Substitutions in a nanobody against a Variovorax OB-fold protein

The starting design is a 116-residue nanobody that sits against strands and neighboring loops of the ChsH2 C-terminal OB-fold domain-containing protein from an unclassified Variovorax. The target sequence may be one domain of that protein. All structures and binding outcomes here are computed, and none is measured.

Target: MTPHSSYTPEFLRFVAARSLRYACCSVCGRVLSFAQRLCSQHPRAALEWLPASGKARLHSFAVYRIAYGPALTPPYAVAVVELEEGPRLTSALTGPDSLHPRIGSALTARFEPSGRLVFSAGSDAAMLNPPSHSD

Starting nanobody: QVQLVESGGGLVQPGGRLRLSCAASGFTSSIRSMQWYRQSPGTERELVAAISSGDGNTDYGDSVKGRFTISRDNAKTTVYLEMNSLKPEDTATYYCSAHDKYRRYWGRGTQVTVSS

Structure prediction before any mutation:
């Protein structure tokens, strides 16, 4: 399984830096999906990657009770979440009752110590974007 | 009817500080993000700082990290830029920007001049 293979390299680089961002068109400001590499209305415009709030809602999910590879120990939940900013992404659910989530429920993004982006229910503060650094 | 109005620009000496404000009004849909851009004559506009909706995750251009701080008053839909340790290279017209899901809006800009 190749996680995130459909997402743009820019998004993946931000995630590797523990920064959750979304893309919008530099001309019209339309928000793109994480698989889009260009704005459909302005295909030559640069994309701007802006910090996301980390708030999302559960769009759909599946609970896997059988191992489909060596990396993941069942049972686990994989979700499609819709960020407050609009784009959807696939991520793991964590935390209490993560195997029994409700569609439409509020979720908050966080980065695990391993660097993995996950979503969980609850109101705990998210640690999404470290202060801008490097360079 | 959408308006972004910048204020707080001016002339300041190197090492000085300024605070820019941008008041947003007339939006009928949720503002997703607000940003400050700047542009000097003969250059491309560059992102200075951005702030997300809600509790305010932020990002900064490399040249201003550690010197500038973006913040937001969600009750008034106002974004601020605190500018410290100003350098002559910070001289530019500063523009406020915001977007919703469908379009981006720009203010008219405010001039910041850093010179002795």
């Amino acid at each position: 399984m190749t996680p995130h293979s459909s997402y743009t390299p820019e998004f993946l680089r931000f995630v590797a830096a523990r920064s959750l961002r979304y893309a919008c068109c530099s001309v019209c400001g339309r928000v793109l999906s994480f698989a889009q590499r260009l704005c459909s209305q302005h295909p030559r415009a640069a994309l701007e990657w802006l910090p996301a709030s980390g708030k999302a809602r559960l769009h759909s999910f599946a609970v896997y009770r059988i191992a489909y590879g060596p990396a993941l120990t069942p049972p686990y939940a994989v979700a499609v979440v819709e960020l407050e900013e609009g784009p959807r992404l696939t991520s793991a659910l964590t935390g209490p009752d993560s195997l029994h989530p409700r569609i439409g429920s509020a979720l908050t993004a966080r980065f695990e110590p391993s660097g993995r982006l996950v979503f969980s229910a609850g109101s705990d503060a998210a640690m999404l974007n470290p202060p801008s650094h490097s360079d | 009817q959408v308006q972004l109005v910048e204020s707080g620009g001016g002339l300041v000496q190197p090492g000085g500080r300024l605070r820019l404000s941008c008041a947003a009004s007339g939006f009928t849909s949720s503002i997703r993000s607000m940003q400050w851009y700047r542009q000097s004559p003969g250059t491309e506009r560059e992102l200075v700082a951005a702030i997300s909706s809600g509790d305010g995750n932020t990002d900064y251009g490399d040249s201003v990290k550690g010197r500038f701080t973006i913040s937001r008053d969600n009750a008034k839909t106002t974004v601020y830029l605190e500018m410290n340790s100003l350098k002559p290279e910070d001289t530019a017209t500063y523009y406020c920007s915001a977007h919703d899901k469908y379009r981006r809006y720009w203010g008219r800009g405010t001039q910041v001049t850093v010179s002795s």

Residues are numbered sequentially along each chain, without an antibody numbering scheme. On the target's strands, the nanobody's Gln35 rests on Leu50, its framework Tyr37 hydrogen-bonds to Glu48, and its His99 hydrogen-bonds to Tyr22. In CDR2, Ala50 and Ser52 lie against the target's Pro51–Ser53 stretch, Asn57 hydrogen-bonds to the backbone there, and Asp59 forms a salt bridge with target Arg21. Arg32 in CDR1 reaches target Glu85, while Arg104 in CDR3 pairs with target Glu48 and makes a backbone hydrogen bond with target Cys28.

Each variant is compared with the working design, the best one so far. Every substitution is in the nanobody.

The first variant is Ser53→Gly, in CDR2, where the serine hydrogen-bonds to target Glu84. It is predicted to bind more weakly. Glycine only grazes Glu84, the pose shifts, and the nanobody's Asn57, His99 and Arg104 each lose some contact. The hydroxyl may help steady this design.

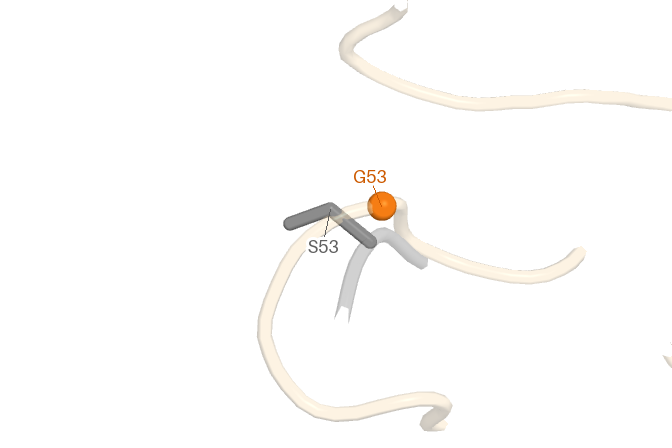
Ser53→Gly, with the old binder laid onto the new pose and no target residue near enough to draw; close-ups show old side chains in gray, new ones in orange and target residues in blue. Only one of the repeated predictions is pictured each time, with dashes for its possible hydrogen bonds; the text goes by what most predictions agree on, which may be fewer bonds.

Lys101→Arg changes a CDR3 residue that only brushes the target's Gly29, Arg30 and Val31. Computed binding goes up. The arginine makes a backbone-to-backbone hydrogen bond with target Val31 and a salt bridge with Glu82, and it both hydrogen-bonds to and lies against Gly86. Elsewhere, the nanobody's Ser33 gains a hydrogen bond to target Tyr22, while its Arg32 loses the one to Glu85. Arginine's broad, hydrogen-bonding tip probably engages this patch better than lysine's amine. This variant becomes the working design.

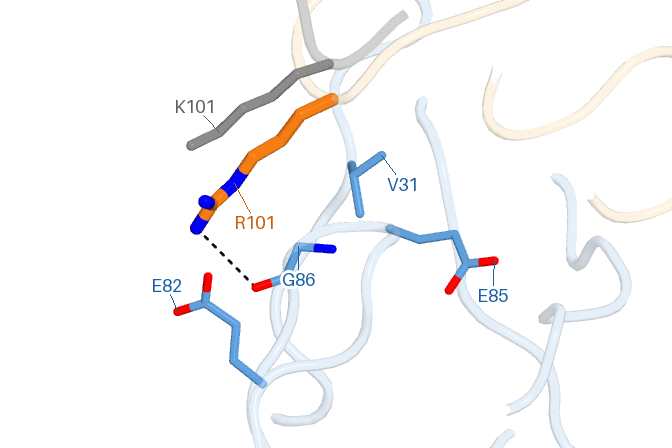
Lys101→Arg with target Val31, Glu82, Glu85 and Gly86.

Ser52→Arg replaces a small CDR2 residue that rests on the target's Ser53. The predicted effect is strongly negative. No reliable pose emerges, perhaps because the long side chain has no room where the chains meet so closely.

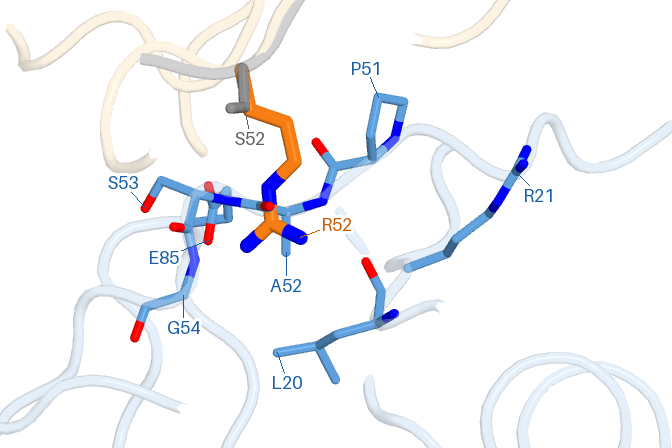
Ser52→Arg laid onto the earlier design's pose, near target Pro51, Ala52, Ser53 and Glu85.

The next variant combines Ser53→Arg with Asp55→Leu. The serine hydrogen-bonds to target Glu84, and the aspartate, also in CDR2, has no steady contact. The pair is computed to be highly unfavorable. Leucine settles against the target's Ser53 and Leu128, but arginine finds no lasting partner, and the nanobody's Ser33 loses its bond to Tyr22. The lost hydrogen bonds may outweigh the new packing, though neither substitution can be blamed alone.

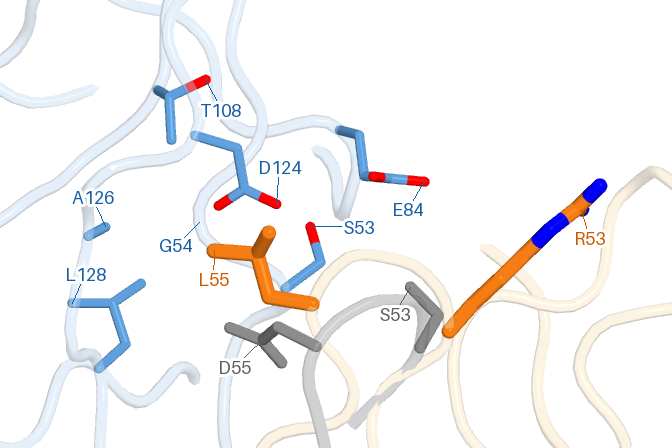
Ser53→Arg and Asp55→Leu near target Ser53, Glu84 and Leu128.

Ser33→Arg, in CDR1, replaces the serine that hydrogen-bonds to target Tyr22. Computed binding goes down sharply. The arginine contacts the target's Ser53 and forms a salt bridge with Glu84, but in a different pose. It seems unable to fit the original arrangement, and the charge pair does not compensate.

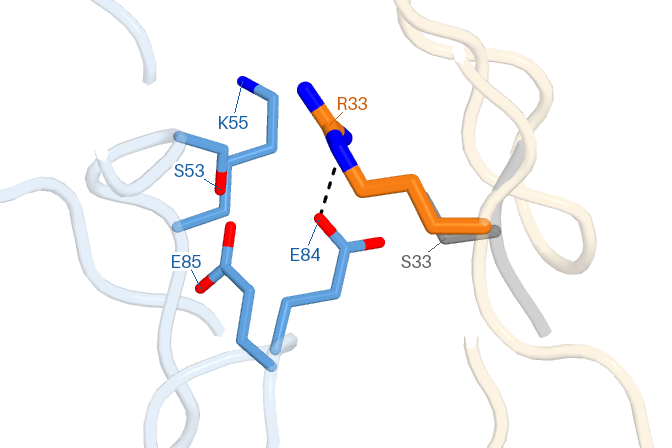
Ser33→Arg, with the old binder laid onto the new pose, beside target Ser53, Lys55, Glu84 and Glu85.

Ser53→Gly is now paired with Asp55→Val, again replacing the partner of target Glu84 and the aspartate that lacks a steady contact. This variant is predicted to bind more tightly. Valine packs against target Ala125, glycine lightly touches the target's Ser53 and Glu84, and the nanobody's Asn57 gains contact with target Leu128. Glycine's flexibility may let the loop bring a nonpolar side chain to this nonpolar spot. Glycine alone was unfavorable in the starting design, but valine is not tested alone, so the gain belongs to the pair. Both are carried into the working design.

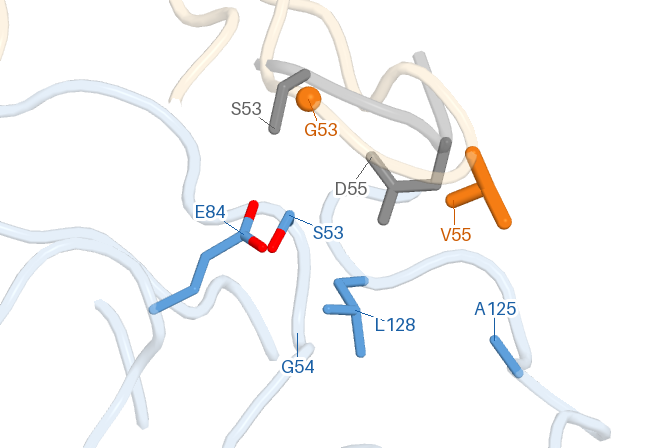
Ser53→Gly and Asp55→Val with target Ser53, Glu84, Ala125 and Leu128.

Val55→Glu comes together with Arg103→Gly. The valine sits on target Ala125, while the CDR3 arginine only skims target Cys28 and Gly29. The predicted effect is large and negative. Glutamate just grazes the target's Ser53 and Ala126, and glycine has no steady contact. The nanobody's Arg32 regains Glu85, but its Ser52 leaves target Ala52 and its Arg101 loses the bonds to Val31 and Glu82. A charge at a nonpolar spot, a looser CDR3, or both could be responsible.

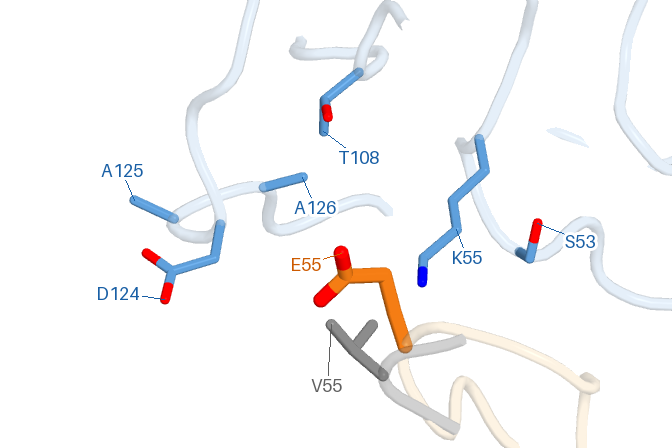
Val55→Glu near target Ser53, Ala125 and Ala126.

Arg101→Gln alters the residue that touches target Val31, Glu82 and Gly86. Computed binding stays about the same, and the working design keeps arginine. Glutamine preserves the backbone bond to Val31 and the packing against Gly86 without the salt bridge, which suggests that the positive charge is dispensable.

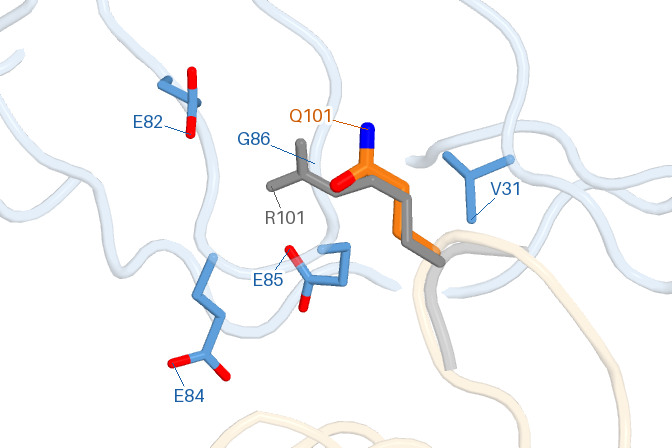
Arg101→Gln with target Val31, Glu82 and Gly86.

Tyr102→Asp replaces a CDR3 ring that lies only loosely against the target's Cys28–Arg30 loop. The predicted effect is neutral, so tyrosine stays. Aspartate forms a salt bridge with target Arg30, but such a pair may gain little once both charges give up their surrounding water.

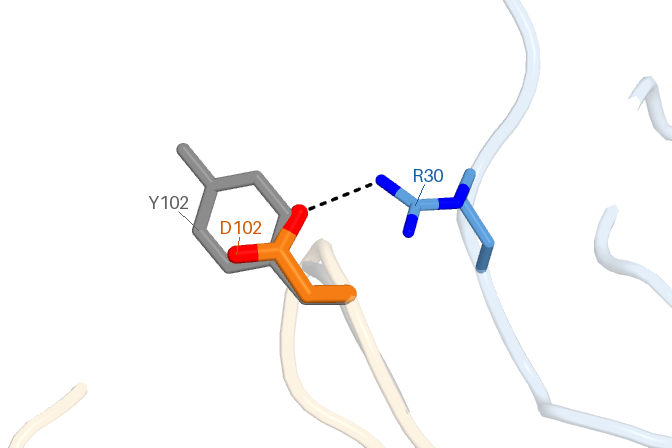
Tyr102→Asp beside target Arg30.

Ser52→Arg is tried on the current working design, where the serine rests on the target's Ala52 and Ser53. It is predicted to bind far more weakly. The nanobody adopts a different pose, with arginine against target Lys55 and in a salt bridge with Glu84. As at nanobody position 33, the new charge pair seems to come at the cost of the original fit.

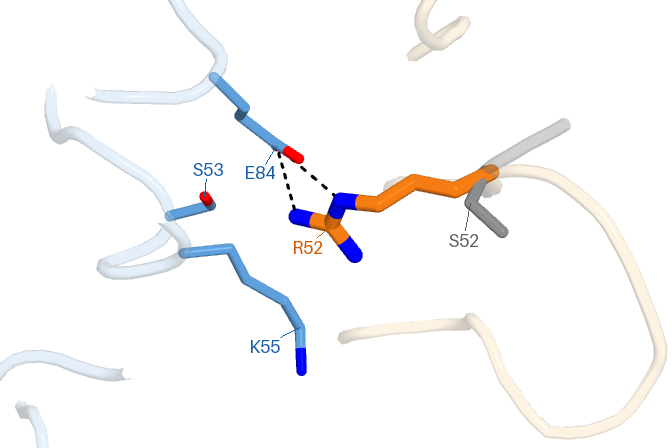
Ser52→Arg, with the old binder laid onto the new pose, near target Ser53, Lys55 and Glu84.

Tyr102→His puts another ring in place of the tyrosine that skims the target's Cys28–Arg30 loop. Computed binding is essentially unchanged, and the substitution is not kept. Histidine touches target Cys28 and Arg30 only lightly, while the nanobody's Thr58 gains a backbone hydrogen bond to target Asn129. The side chain at 102 appears to carry little of the interface.

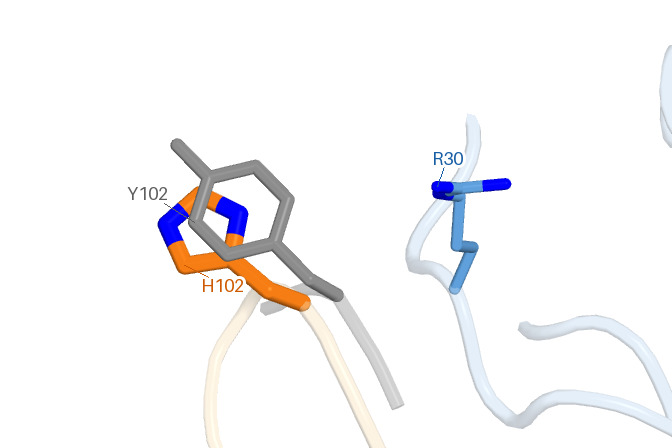
Tyr102→His beside target Arg30.

Ser52→Gly removes the side chain that lies against the target's Ala52 and Ser53. The change is computed to be strongly unfavorable. Glycine makes only faint contact with target Pro51–Ser53, the pose shifts, and the nanobody's Arg101 loses its backbone bond to Val31. Serine apparently fills a space that helps position the whole nanobody, so smallness alone is not enough.

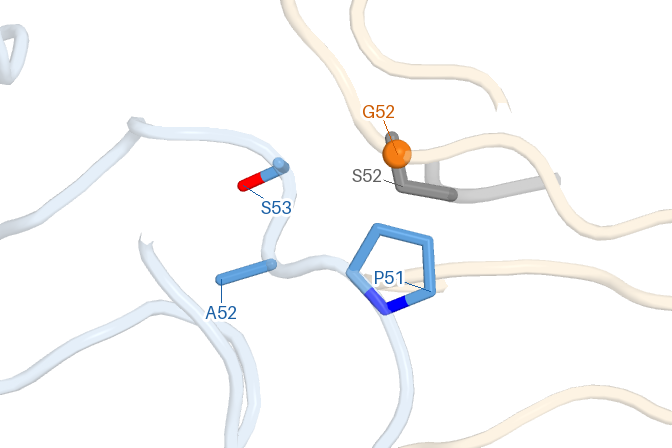
Ser52→Gly with target Pro51, Ala52 and Ser53.

Another variant joins Ser52→Thr with Tyr102→Thr, changing the snug contact with target Ala52 and Ser53 and the loose one with target Cys28–Arg30. Computed binding goes down steeply. Thr52 packs along target Pro51–Ser53, and Thr102 remains marginal. The nanobody's Arg32 gains a hydrogen bond to the Glu84 backbone, but its Ser33, Ala50 and Asn57 lose their contacts with Tyr22, Pro51 and Leu128, respectively. Given the tolerance seen at 102, the extra methyl at 52 is the likelier cause, although it is not isolated.

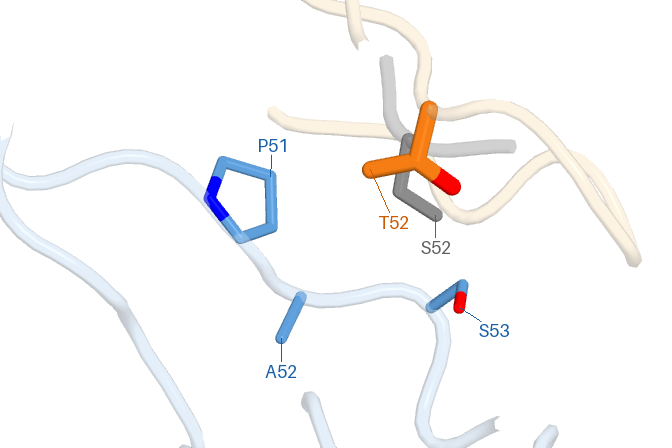
Ser52→Thr with target Pro51, Ala52 and Ser53.

Arg101→Gly strips away the side chain that pairs with target Glu82 and lies on Gly86. The variant is predicted to bind much more weakly. The backbone bond to target Val31 survives, but the other contacts vanish. Since glutamine manages without the salt bridge, the likely costs are lost contact around Gly86 and a more flexible CDR3.

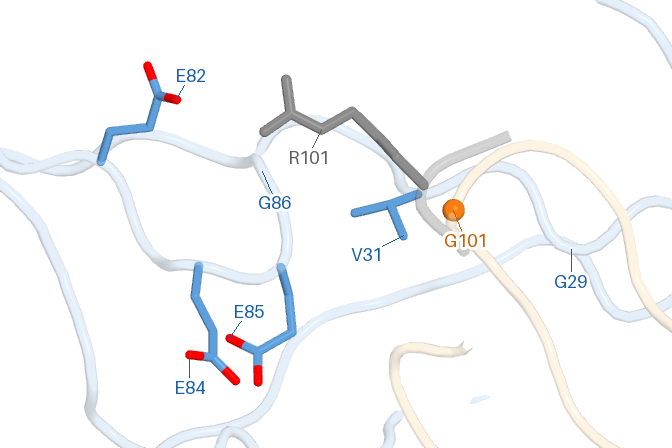
Arg101→Gly with target Val31, Glu82 and Gly86.

Ser52→Tyr is combined with Thr58→Leu in CDR2. The serine rests on the target's Ala52 and Ser53, and the threonine just brushes target Pro51 and Asn129. The predicted effect is strongly negative, and no trustworthy pose is found. Crowding by the ring at 52 is plausible, but the leucine's share is unknown.

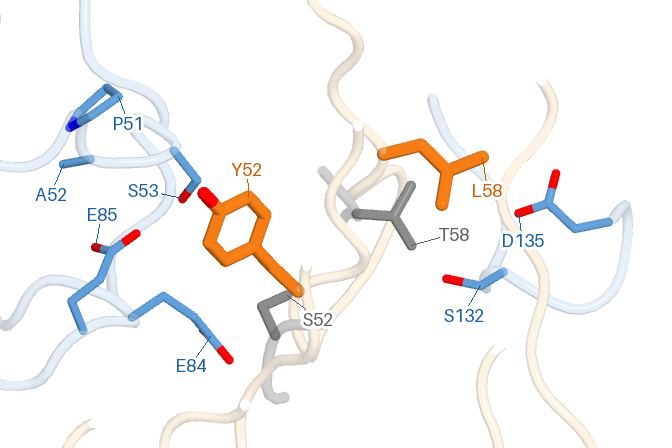
Ser52→Tyr and Thr58→Leu near target Pro51, Ala52, Ser53 and Glu84.

Ser52→Ile places a branched, nonpolar side chain where serine meets the target's Ala52 and Ser53. It is computed to be highly unfavorable. The model again offers no dependable pose, consistent with a site suited to serine's size and perhaps its hydroxyl.

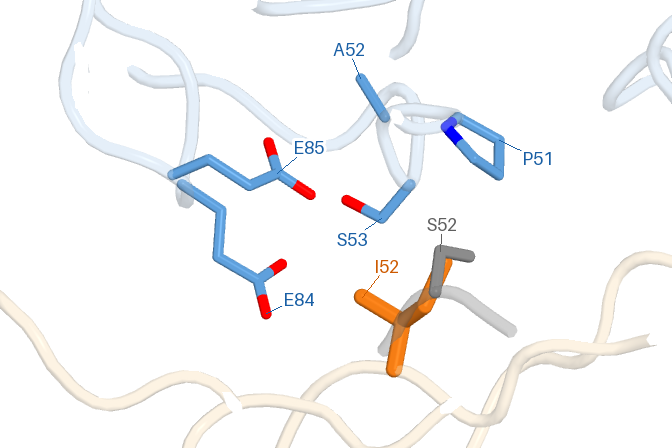
Ser52→Ile near target Pro51, Ala52 and Ser53.

Arg101→Thr puts a short polar residue in place of the arginine that contacts target Val31, Glu82 and Gly86. Computed binding holds roughly level, so arginine remains. Threonine keeps the backbone bond to Val31 and hydrogen-bonds to the backbone of target Glu85, while the nanobody's Asn57 loses contact with Leu128. Arginine, glutamine and threonine all engage the target's Glu85–Gly86 stretch, which may be what sets them apart from lysine and glycine.

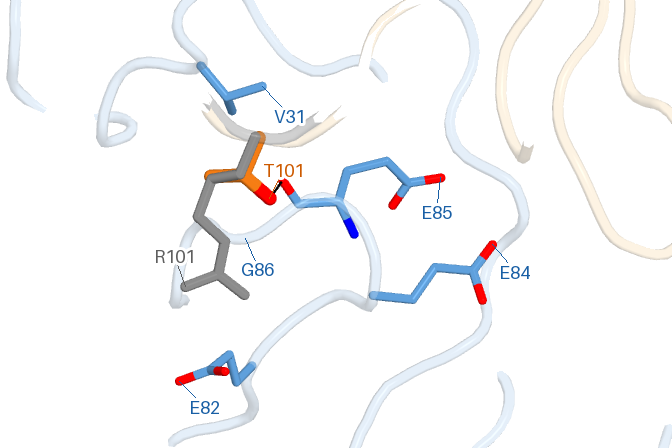
Arg101→Thr with target Val31, Glu85 and Gly86.

Gln35→Trp changes the CDR1 residue that rests on target Leu50. The variant is predicted to bind far more weakly, and it yields no credible pose. Leucine is a natural partner for an aromatic ring, but tryptophan is probably too large for the space.

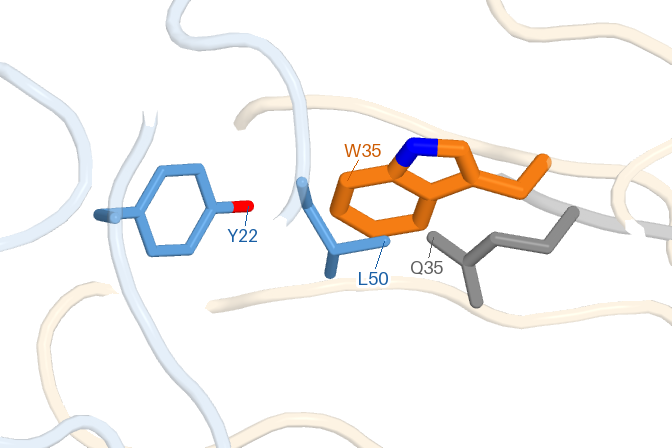
Gln35→Trp near target Tyr22 and Leu50.

The best design overall carries Ser53→Gly, Asp55→Val and Lys101→Arg. It is predicted to bind more tightly than the starting design, with moderate confidence in the modelled interface.

Final nanobody: QVQLVESGGGLVQPGGRLRLSCAASGFTSSIRSMQWYRQSPGTERELVAAISGGVGNTDYGDSVKGRFTISRDNAKTTVYLEMNSLKPEDTATYYCSAHDRYRRYWGRGTQVTVSS

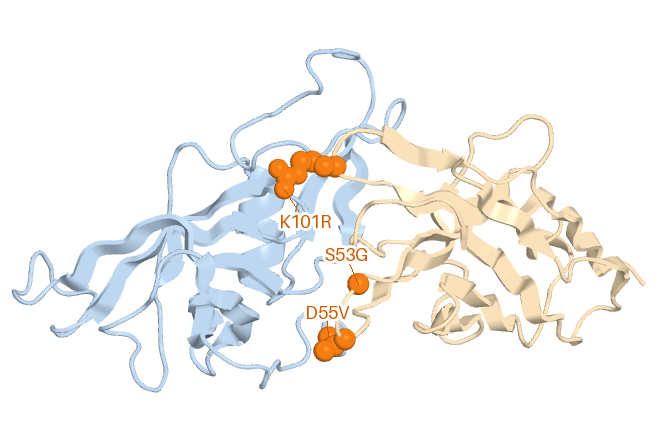
The whole final complex, with the target in pale blue, the nanobody in pale orange and the side chains that differ from the start as orange spheres.

Against this target, the predictions favor a close fit of modest side chains: serine at nanobody position 52 against the target's Ala52 and Ser53, Ser33 bonded to Tyr22, and Gln35 on Leu50. They favor glycine at 53 together with valine at 55, which reaches target Ala125. Position 101 does best with a side chain that engages the target's Glu85–Gly86 stretch, charged or not, while 102 accepts tyrosine, histidine or aspartate. The nanobody's Tyr37, Ala50, Asn57, Asp59, His99 and Arg104 supply the remaining packing, hydrogen bonds and salt bridges, notably to target Arg21, Tyr22 and Glu48, though they are never varied. The predictions argue against bulk at nanobody positions 33 and 35, any of the tested replacements for Ser52, glycine at 101, and a salt bridge to target Glu84 gained at the expense of the pose.